Substitutions in a helical minibinder against FlgN

The target is the FlgN protein from Spirosomataceae, represented by a sequence that may cover only one domain. The site is a helical surface with aromatic and aliphatic side chains along much of its length and charged ones toward one end.

Target sequence: MNNPHKQADTKAFVLYWEEAFAQSFFHVEKLLDAKCKYLEKLRKMLFDEMKEDVSMRIKNLETEINQIIGLLDMVQLLKRAYLEETAQIASLLSSLTCEKQVLLLQNQELRERNDLQDNVINLLLSRCFTTLNEENNEY

The starting design is a 65-residue minibinder that meets this site with two helices: SREKISMEEMKEQFDELKEIREKTAEIENDDSLSDDEKEEKASKLDSKYLKLFVESNIDFVVLMQ

Predicted complex (target, then binder):
């Protein structure tokens, strides 16, 4: 049972989640940009005022920004691995489909050979049976 | 071992991400707040967003396997 409606539903599902993921990634990039801009403001404030509490805020924000950058890299690697795995599965399925087709044709050829061999065997047995009956009837 | 969530639960996660984005935009557009006040208010939302962002991406990878 081929499923063109199921294939269309799958495409709609993929497009929905691609848009949702794109929006989520875009927002993480936006919040990262905002934190970088705030970091620049703190660095200017430190330069002008030499406050120790601003120095600690800068160090904490730098750590947070580096963690967000690492998190984005990790999520991109997960997304790429998913796309590569999906492509590998599709390639394997295509290869297995081709193998199945070849095996079906070979099976059909072997069945035809078996039928021919059976016919020859039956013909030879019939000839032997007729020959034995003729010998037995002689006297 | 991590349990699969349903597609309805995953949609709820992305709806929550959208709600957080909307709240963040309200803070950024509030001209009565100083830059320090905006960062303080946004920081709590950013932490919630990042946790849910990671969770939703992991849950999606698990769901699609």
């Amino acid at each position: 049972m081929n499923n063109p409606h199921k294939q269309a539903d799958t495409k709609a599902f993929v497009l929905y989640w691609e848009e949702a993921f794109a929006q989520s990634f875009f927002h993480v990039e936006k919040l990262l940009d905002a934190k970088c801009k705030y970091l620049e403001k703190l660095r200017k404030m430190l330069f002008d005022e030499m406050k120790e509490d601003v120095s600690m805020r800068i160090k904490n924000l730098e750590t947070e920004i580096n963690q967000i950058i690492g998190l984005l890299d990790m999520v991109q690697l997960l997304k790429r691995a998913y796309l590569e795995e999906t492509a590998q599965i599709a390639s394997l399925l295509s290869s297995l489909t081709c193998e199945k087709q070849v095996l079906l044709l070979q099976n059909q050829e072997l069945r035809e050979r078996n039928d021919l061999q059976d016919n020859v065997i039956n013909l030879l047995l019939s000839r032997c049976f007729t020959t034995l009956n003729e010998e037995n009837n002689e006297y | 071992s991590r349990e699969k969530i349903s597609m309805e639960e995953m949609k709820e996660q992305f709806d929550e991400l959208k709600e957080i984005r909307e709240k963040t935009a309200e803070i950024e557009n509030d001209d009565s707040l100083s830059d320090d006040e905006k960062e303080e208010k946004a920081s709590k939302l950013d932490s919630k967003y990042l946790k849910l962002f990671v969770e939703s991406n992991i849950d999606f990878v698990v769901l699609m396997q």

All structures and binding effects here are model predictions, and experiments might show something different. Each round is compared with the parent sequence, the best design up to that point. Substitutions always refer to the binder.

1. The first round tests p.Lys11Tyr/p.Phe53Leu/p.Phe60Gln. Lys11 grazes target Tyr16 and Trp17. In the second helix, Phe53 rests on target Ser24, Phe25, Val28 and Val75, and Phe60 on target Phe13, Trp17, Phe21 and Tyr82. Predicted affinity decreases sharply, and no reliable binding arrangement emerges. Removing both rings from hydrophobic surfaces is a plausible cause, although the substitutions cannot be separated.

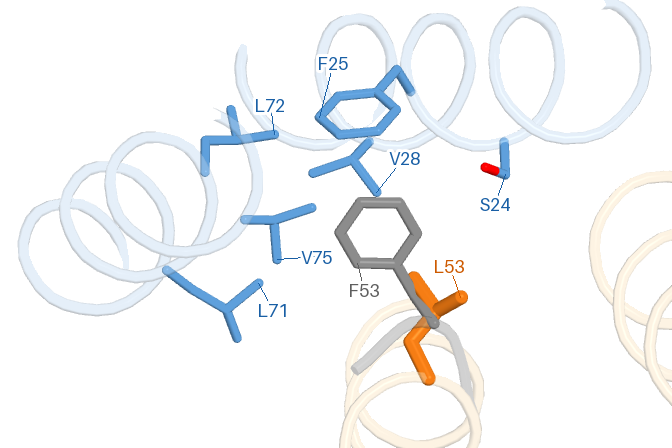
Binder p.Phe53Leu, overlaid on the parent's pose near target Ser24, Phe25, Val28 and Val75, with the old side chain gray, the new one orange and target residues blue. Each close-up shows one of several predicted models, with close polar atoms joined by dashes; some don't hold up in repeat predictions, and the text doesn't count them.

2. Next, p.Glu39Asp/p.Phe53Leu shortens a glutamate that forms a salt bridge with target Lys35 and lies against target Tyr38, and again replaces the ring beside target Phe25. Computed binding goes down steeply, leaving the binder's placement uncertain. Binder Phe60 is intact this time, so suspicion falls on the shared leucine, which may fill the space less well than a flat ring.

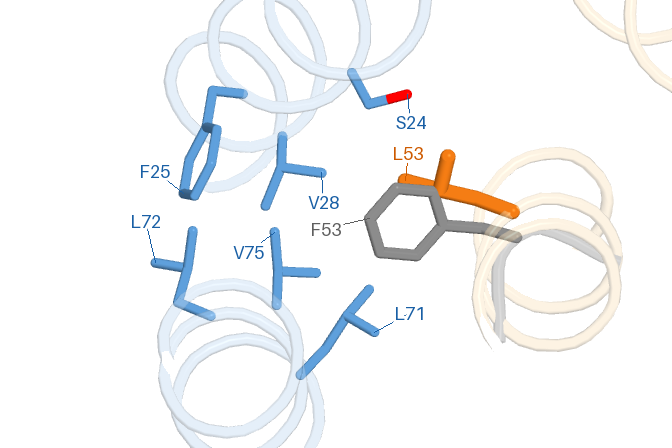
Binder p.Phe53Leu among target Ser24, Phe25, Val28 and Val75.

3. In p.Asp35Phe/p.Asn57Ile/p.Val61Glu, the original aspartate pairs with target Lys41, the asparagine contacts target Phe21 and Val75, and the valine brushes target Leu78. Predicted affinity is essentially unchanged, and the parent stays. Phe35 packs against target Tyr38 and Lys41, Ile57 keeps only target Phe21, and Glu61 remains marginal. Binder Asp36 loses its polar bonds to target Tyr38 and Arg57, so gains and losses may cancel.

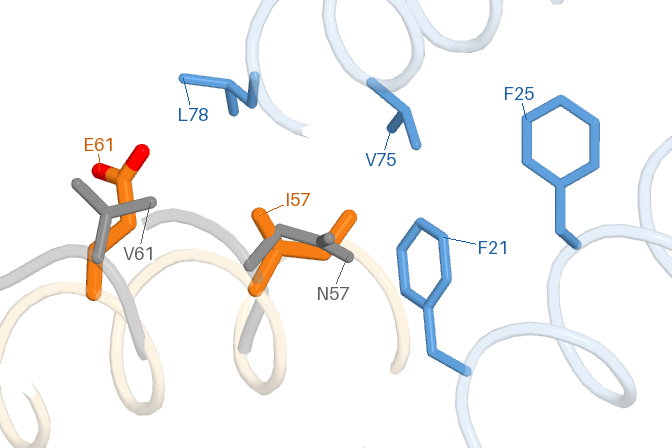
Binder p.Asn57Ile/p.Val61Glu with target Phe21, Phe25, Val75 and Leu78.

4. The pair p.Leu50Glu/p.Phe60Tyr alters a leucine seated on target Val28 and Ile68 and the ring in the target's aromatic cluster around Trp17. It is expected to reduce affinity greatly, and no dependable complex is modelled. Burying a carboxylate among aliphatic side chains is probably costly, though the added hydroxyl at binder position 60 may also contribute.

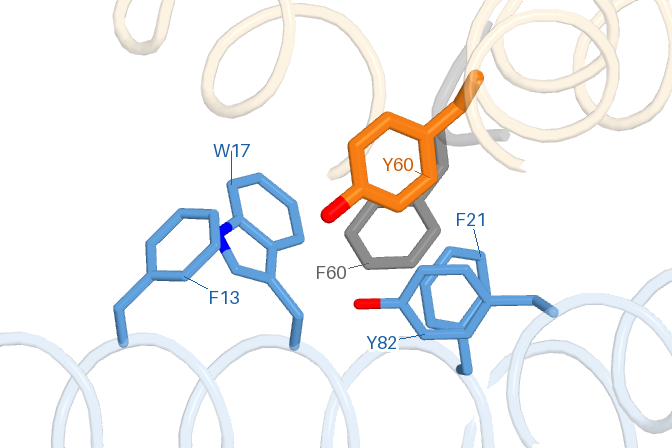
Binder p.Phe60Tyr, overlaid on the parent's pose, with target Phe13, Trp17, Phe21 and Tyr82.

5. With p.Tyr49Phe/p.Phe53His, the changes fall on a tyrosine lying against target His27 and Val28 and the ring that reaches target Phe25 and Val75. Computed binding goes down. Phe49 keeps its partners and adds target Ser24, while His53 touches target Phe21, Ser24 and Val28 but misses Phe25 and Val75. The smaller, more polar ring seems a poor fit for this hydrophobic patch.

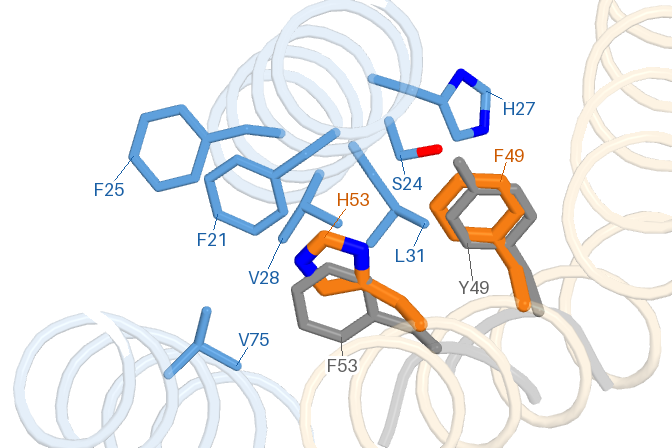
Binder p.Tyr49Phe/p.Phe53His beside target Phe21, Ser24, Phe25, His27, Val28 and Val75.

6. In the first helix, p.Met10Glu/p.Arg21Thr replaces a methionine on target Trp17 and an arginine that hydrogen-bonds to target Gln23 and leans on target His27. Predicted affinity holds about level, and neither change is kept. Glu10 still contacts target Trp17, and Thr21 both packs and hydrogen-bonds with target His27, perhaps compensating for the lost bond.

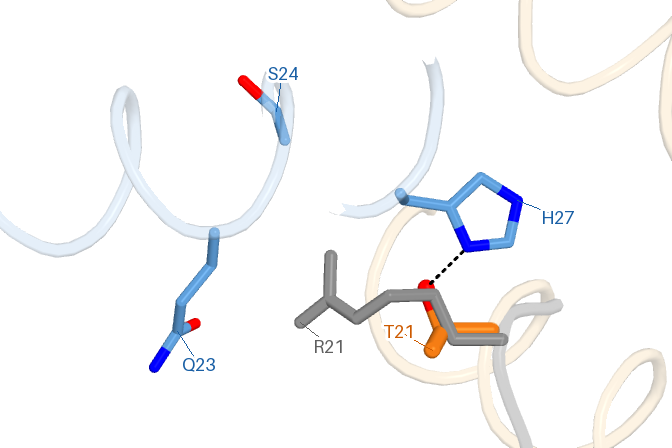
Binder p.Arg21Thr near target Gln23, Ser24 and His27.

7. This round introduces p.Phe14Tyr/p.Glu39Lys. Phe14 sits on target Trp17, Ala20 and Phe21, and Glu39 pairs with target Lys35. Predicted affinity decreases. Tyr14 shifts toward target Phe13 and Tyr16 and hydrogen-bonds to Trp17. Lys39 hydrogen-bonds to target Tyr38, but its salt bridge is gone, as are those from binder Asp35 and Asp36 to target Lys41 and Arg57. Placing a positive charge in this basic region is the likelier problem.

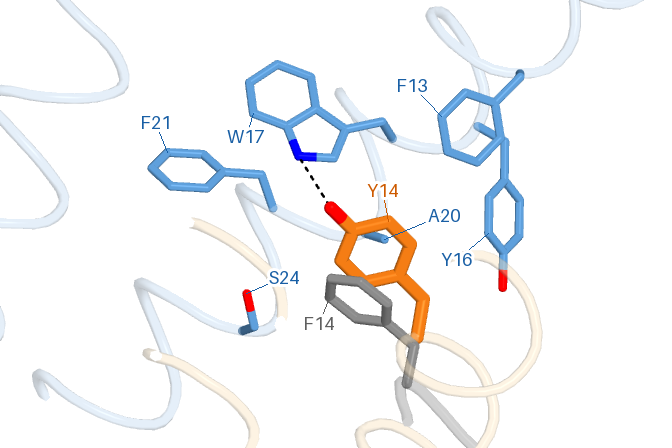
Binder p.Phe14Tyr with target Phe13, Tyr16, Trp17, Ala20 and Phe21.

8. Before p.Leu17Ile/p.Asp36Asn/p.Tyr49Phe, Leu17 skims target Ser24, Asp36 bonds to target Tyr38 and Arg57, and Tyr49 covers target His27 and Val28. The combination is expected to reduce affinity. Ile17 remains peripheral and Phe49 adds target Leu31, but Asn36 turns the salt bridge with target Arg57 into a neutral hydrogen bond. Binder Arg21 and Thr24 also lose their contacts with target Gln23 and His27, respectively, so the cost may be distributed.

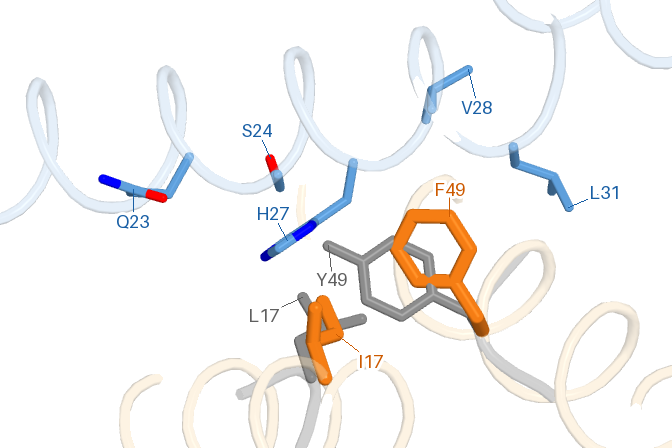
Binder p.Leu17Ile/p.Tyr49Phe near target Ser24, His27, Val28 and Leu31.

9. The substitutions p.Leu17Ser/p.Phe53Leu affect a leucine at the margin of target Ser24 and the ring spanning target Phe25, Val28 and Val75. Computed binding goes far down, with no trustworthy placement. Leu53 has now given this result alongside different partners, which strongly suggests that hydrophobicity alone is insufficient here.

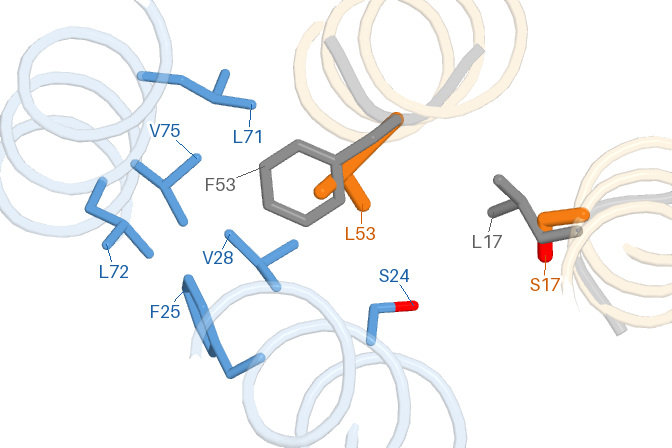
Binder p.Leu17Ser/p.Phe53Leu, shown with target Ser24, Phe25, Val28 and Val75.

10. In p.Lys11Phe/p.Phe14Tyr, the outgoing lysine lightly contacts target Tyr16 and Trp17, and the outgoing phenylalanine lies on target Trp17, Ala20 and Phe21. Predicted affinity increases, and this variant becomes the parent sequence. Phe11 packs against target Phe13 and Tyr16, while Tyr14 rests on target Ala20. A ring at binder position 11 plausibly extends the aromatic interface, though neither change is tested alone. Tyr14 also appears in round 7, so its effect there may have been outweighed by binder Lys39.

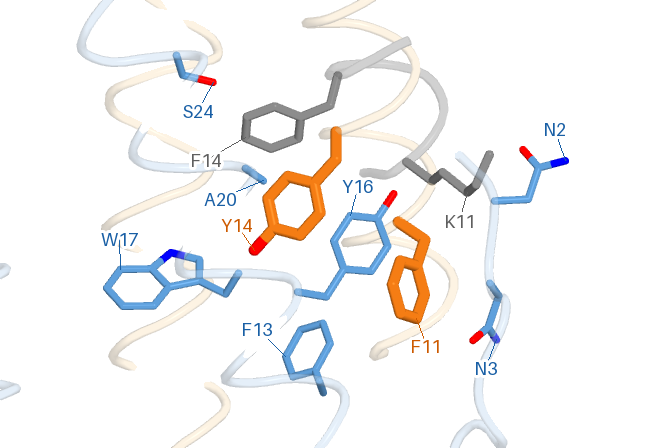
Binder p.Lys11Phe/p.Phe14Tyr with target Phe13, Tyr16, Trp17 and Ala20.

11. The new parent receives p.Asn29Glu/p.Glu39Tyr/p.Asn57Thr. Asn29 has no stable target contact, and Asn57 touches target Phe21 and Val75. Glu39 pairs with target Lys35 but also lies near the like charge of target Glu64. Computed binding goes up, and all three substitutions are carried forward.

Tyr39 packs on target Lys35 and Tyr38, Thr57 meets target Val75 and Leu78, and Glu29 stays off the interface. Binder Ser43 gains a hydrogen bond to target Lys35, and binder Asp36 switches from target Arg57 to Lys41, taking over from binder Asp35. Relief of charge repulsion and better nonpolar packing could both contribute.

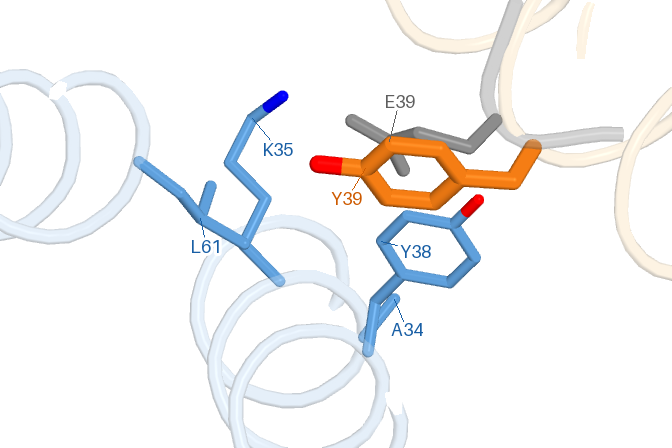
Binder p.Glu39Tyr beside target Ala34, Lys35, Tyr38 and Leu61.

12. For p.Glu22Asp/p.Ser32Asp/p.Ile58Val, neither Glu22 nor the loop residue Ser32 has a lasting target contact, and Ile58 only grazes target Leu78. Predicted affinity barely moves, so the parent is retained. The replacements are just as peripheral, which probably explains the result. Binder Arg21 loses a hydrogen bond to target Ser24 without evident cost.

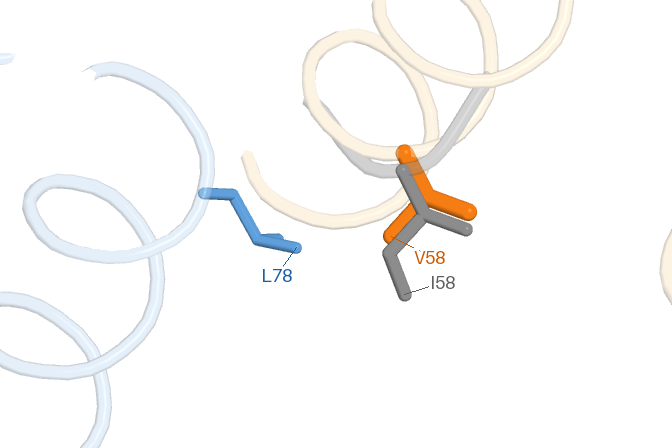
Binder p.Ile58Val next to target Leu78.

13. Next comes p.Leu17Ile/p.Asp46Asn/p.Phe60Trp. Leu17 brushes target Ser24, Asp46 touches target Leu31 and forms a salt bridge with target Lys35, and Phe60 contacts target Phe13, Trp17 and Tyr82. These changes are expected to reduce affinity. Ile17 stays marginal and Trp60 adds target Val14, but Asn46 releases target Lys35, as do binder Tyr39 and Ser43. Losing the network around that lysine is a likely cause, although the bulkier ring is not excluded.

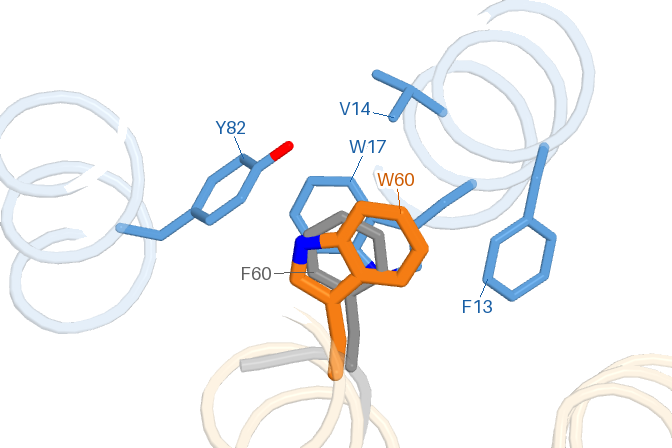
Binder p.Phe60Trp with target Phe13, Val14, Trp17 and Tyr82.

14. The pair p.Ser1Met/p.Ile58Val changes the N-terminal residue, which makes no steady target contact, and the isoleucine at the edge of target Leu78. Computed binding stays about the same, and the parent stands. Met1 finds no partner and Val58 remains marginal, suggesting that little depends on either. Binder Leu50 slips off target Leu71 with no apparent penalty.

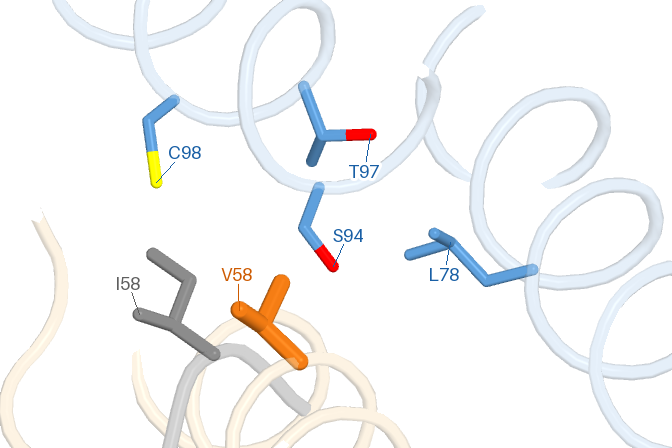
Binder p.Ile58Val with target Leu78, Ser94, Thr97 and Cys98.

15. Here p.Glu22Asp/p.Ser32Asp is tested on its own, at two positions without persistent target contacts. No appreciable change in affinity is predicted, and the variant is not adopted. Neither aspartate engages the target, consistent with round 12.

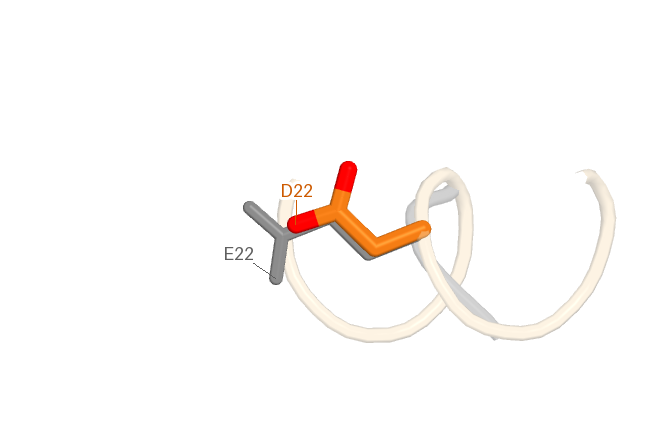
Binder p.Glu22Asp, with no target residue close enough to be drawn.

16. In p.Asp36Gln/p.Asp46Ala/p.Val54Tyr, the original aspartates pair with target Lys41 and Lys35, respectively, and the valine sits on target Leu71 and Met74. Predicted affinity decreases. Gln36 hydrogen-bonds to target Tyr38, Ala46 keeps only target Leu31, and Tyr54 has the same partners as valine. The loss of both salt bridges probably outweighs anything the larger side chain adds.

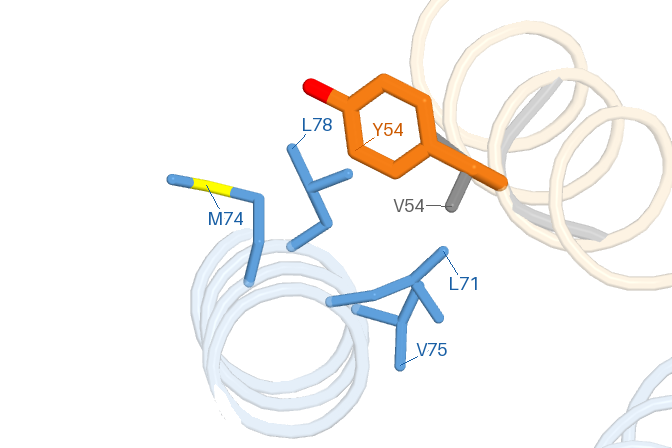
Binder p.Val54Tyr against target Leu71, Met74, Val75 and Leu78.

17. The set p.Arg21Thr/p.Tyr49Asn/p.Phe53Val acts on the middle of the site. Arg21 hydrogen-bonds to target Gln23 and Ser24, and Tyr49 hydrogen-bonds to target Ser24 while covering His27 and Val28. Phe53 lies among target Phe21, Ser24, Phe25, Val28 and Val75. Computed binding goes down drastically, and no credible pose remains. Because Thr21 is tolerated in round 6, removal of the two neighbouring rings is the more probable cause.

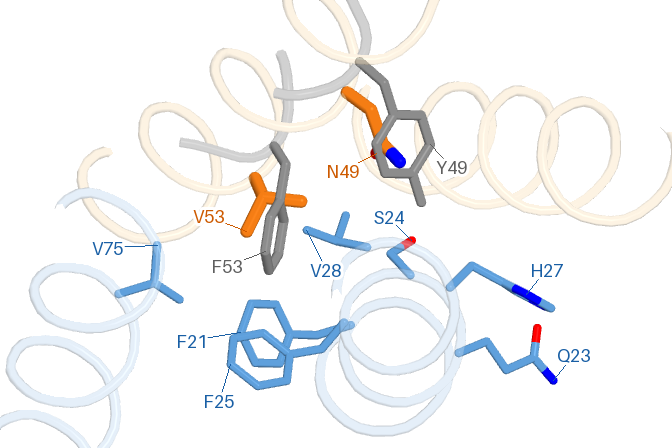
Binder p.Tyr49Asn/p.Phe53Val near target Phe21, Ser24, Phe25, His27, Val28 and Val75.

18. With p.Leu50Tyr/p.Phe53His/p.Val54Tyr, the changes involve Leu50 on target Val28, Ile68 and Leu71, Phe53 beside target Phe25, and Val54 on target Leu71 and Met74. A large decrease in affinity is predicted, with the binder's position unresolved. His53 and Tyr54 each allow a defined complex in earlier rounds, so crowding by Tyr50, or the combined burden, may be responsible.

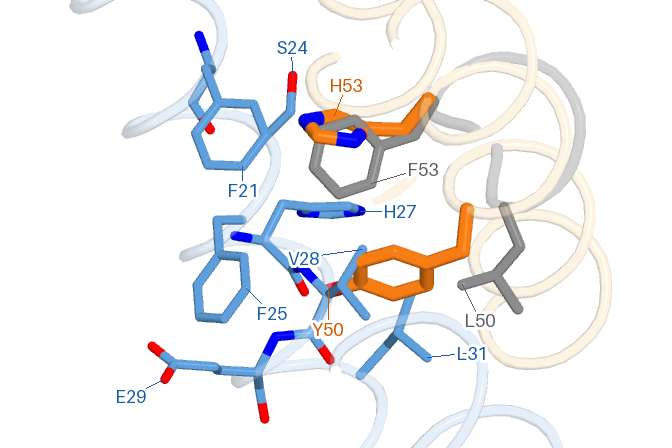
Binder p.Leu50Tyr/p.Phe53His, overlaid on the parent's pose, with target Phe21, Ser24, Phe25, Val28 and Leu31.

19. In p.Arg21Met/p.Tyr39Phe/p.Asp46Tyr, the original arginine hydrogen-bonds to target Gln23 and Ser24, the tyrosine packs on target Lys35 and Tyr38, and the aspartate pairs with target Lys35. The variant is expected to reduce affinity severely. Met21 keeps only target His27, Phe39 preserves the packing, and Tyr46 touches target Leu31 and Lys35 without a salt bridge. The lost polar bonds probably matter, but the contacts do not fully explain so large a drop.

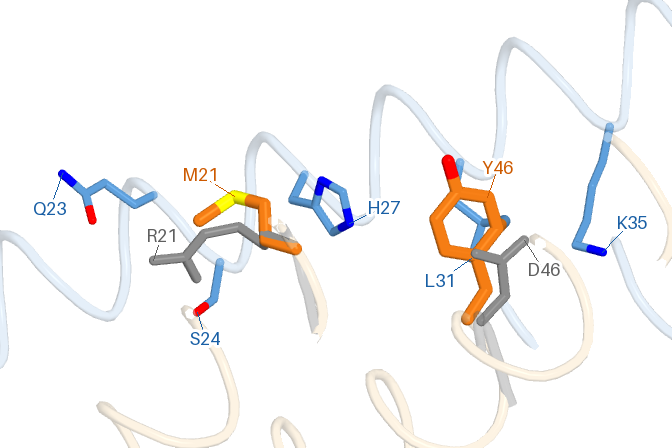
Binder p.Arg21Met/p.Asp46Tyr with target Gln23, Ser24, His27, Leu31 and Lys35.

The best design is the product of round 11, carrying p.Lys11Phe/p.Phe14Tyr/p.Asn29Glu/p.Glu39Tyr/p.Asn57Thr. Its predicted affinity is far above that of the starting design, and its interface is modelled with confidence.

Final sequence: SREKISMEEMFEQYDELKEIREKTAEIEEDDSLSDDEKYEKASKLDSKYLKLFVESTIDFVVLMQ

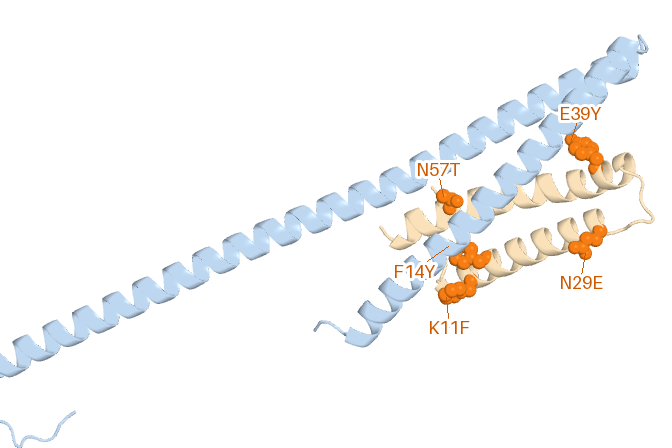
The final complex, with the target pale blue, the binder pale orange and side chains that differ from the start shown as orange spheres.

The predictions favor a hydrophobic core built on the binder's second helix. Phenylalanine at binder position 53, against target Phe21, Phe25, Val28 and Val75, has the strongest support, since every variant with leucine, histidine or valine there fares worse. Beside it, the favored design keeps Tyr49 over target Ser24 and His27, and aliphatic Leu50 and Val54 along target Ile68, Leu71 and Met74. Thr57 covers target Val75 and Leu78.

At the aromatic end, the predictions favor binder Phe60 against target Phe13, Trp17 and Tyr82, with Phe11 and Tyr14 extending the packing over target Tyr16 and Ala20. At the charged end, they favor binder Asp36 and Asp46 opposite target Lys41 and Lys35, and a neutral tyrosine at binder position 39 against target Tyr38. Binder positions 1, 22, 32 and 58 appear indifferent to the changes tried.

The changes to avoid, as inferred from combined substitutions, are shrinking the central rings, putting charge or bulk at binder position 50, placing lysine at binder position 39, and neutralizing the aspartates that face the target's lysines.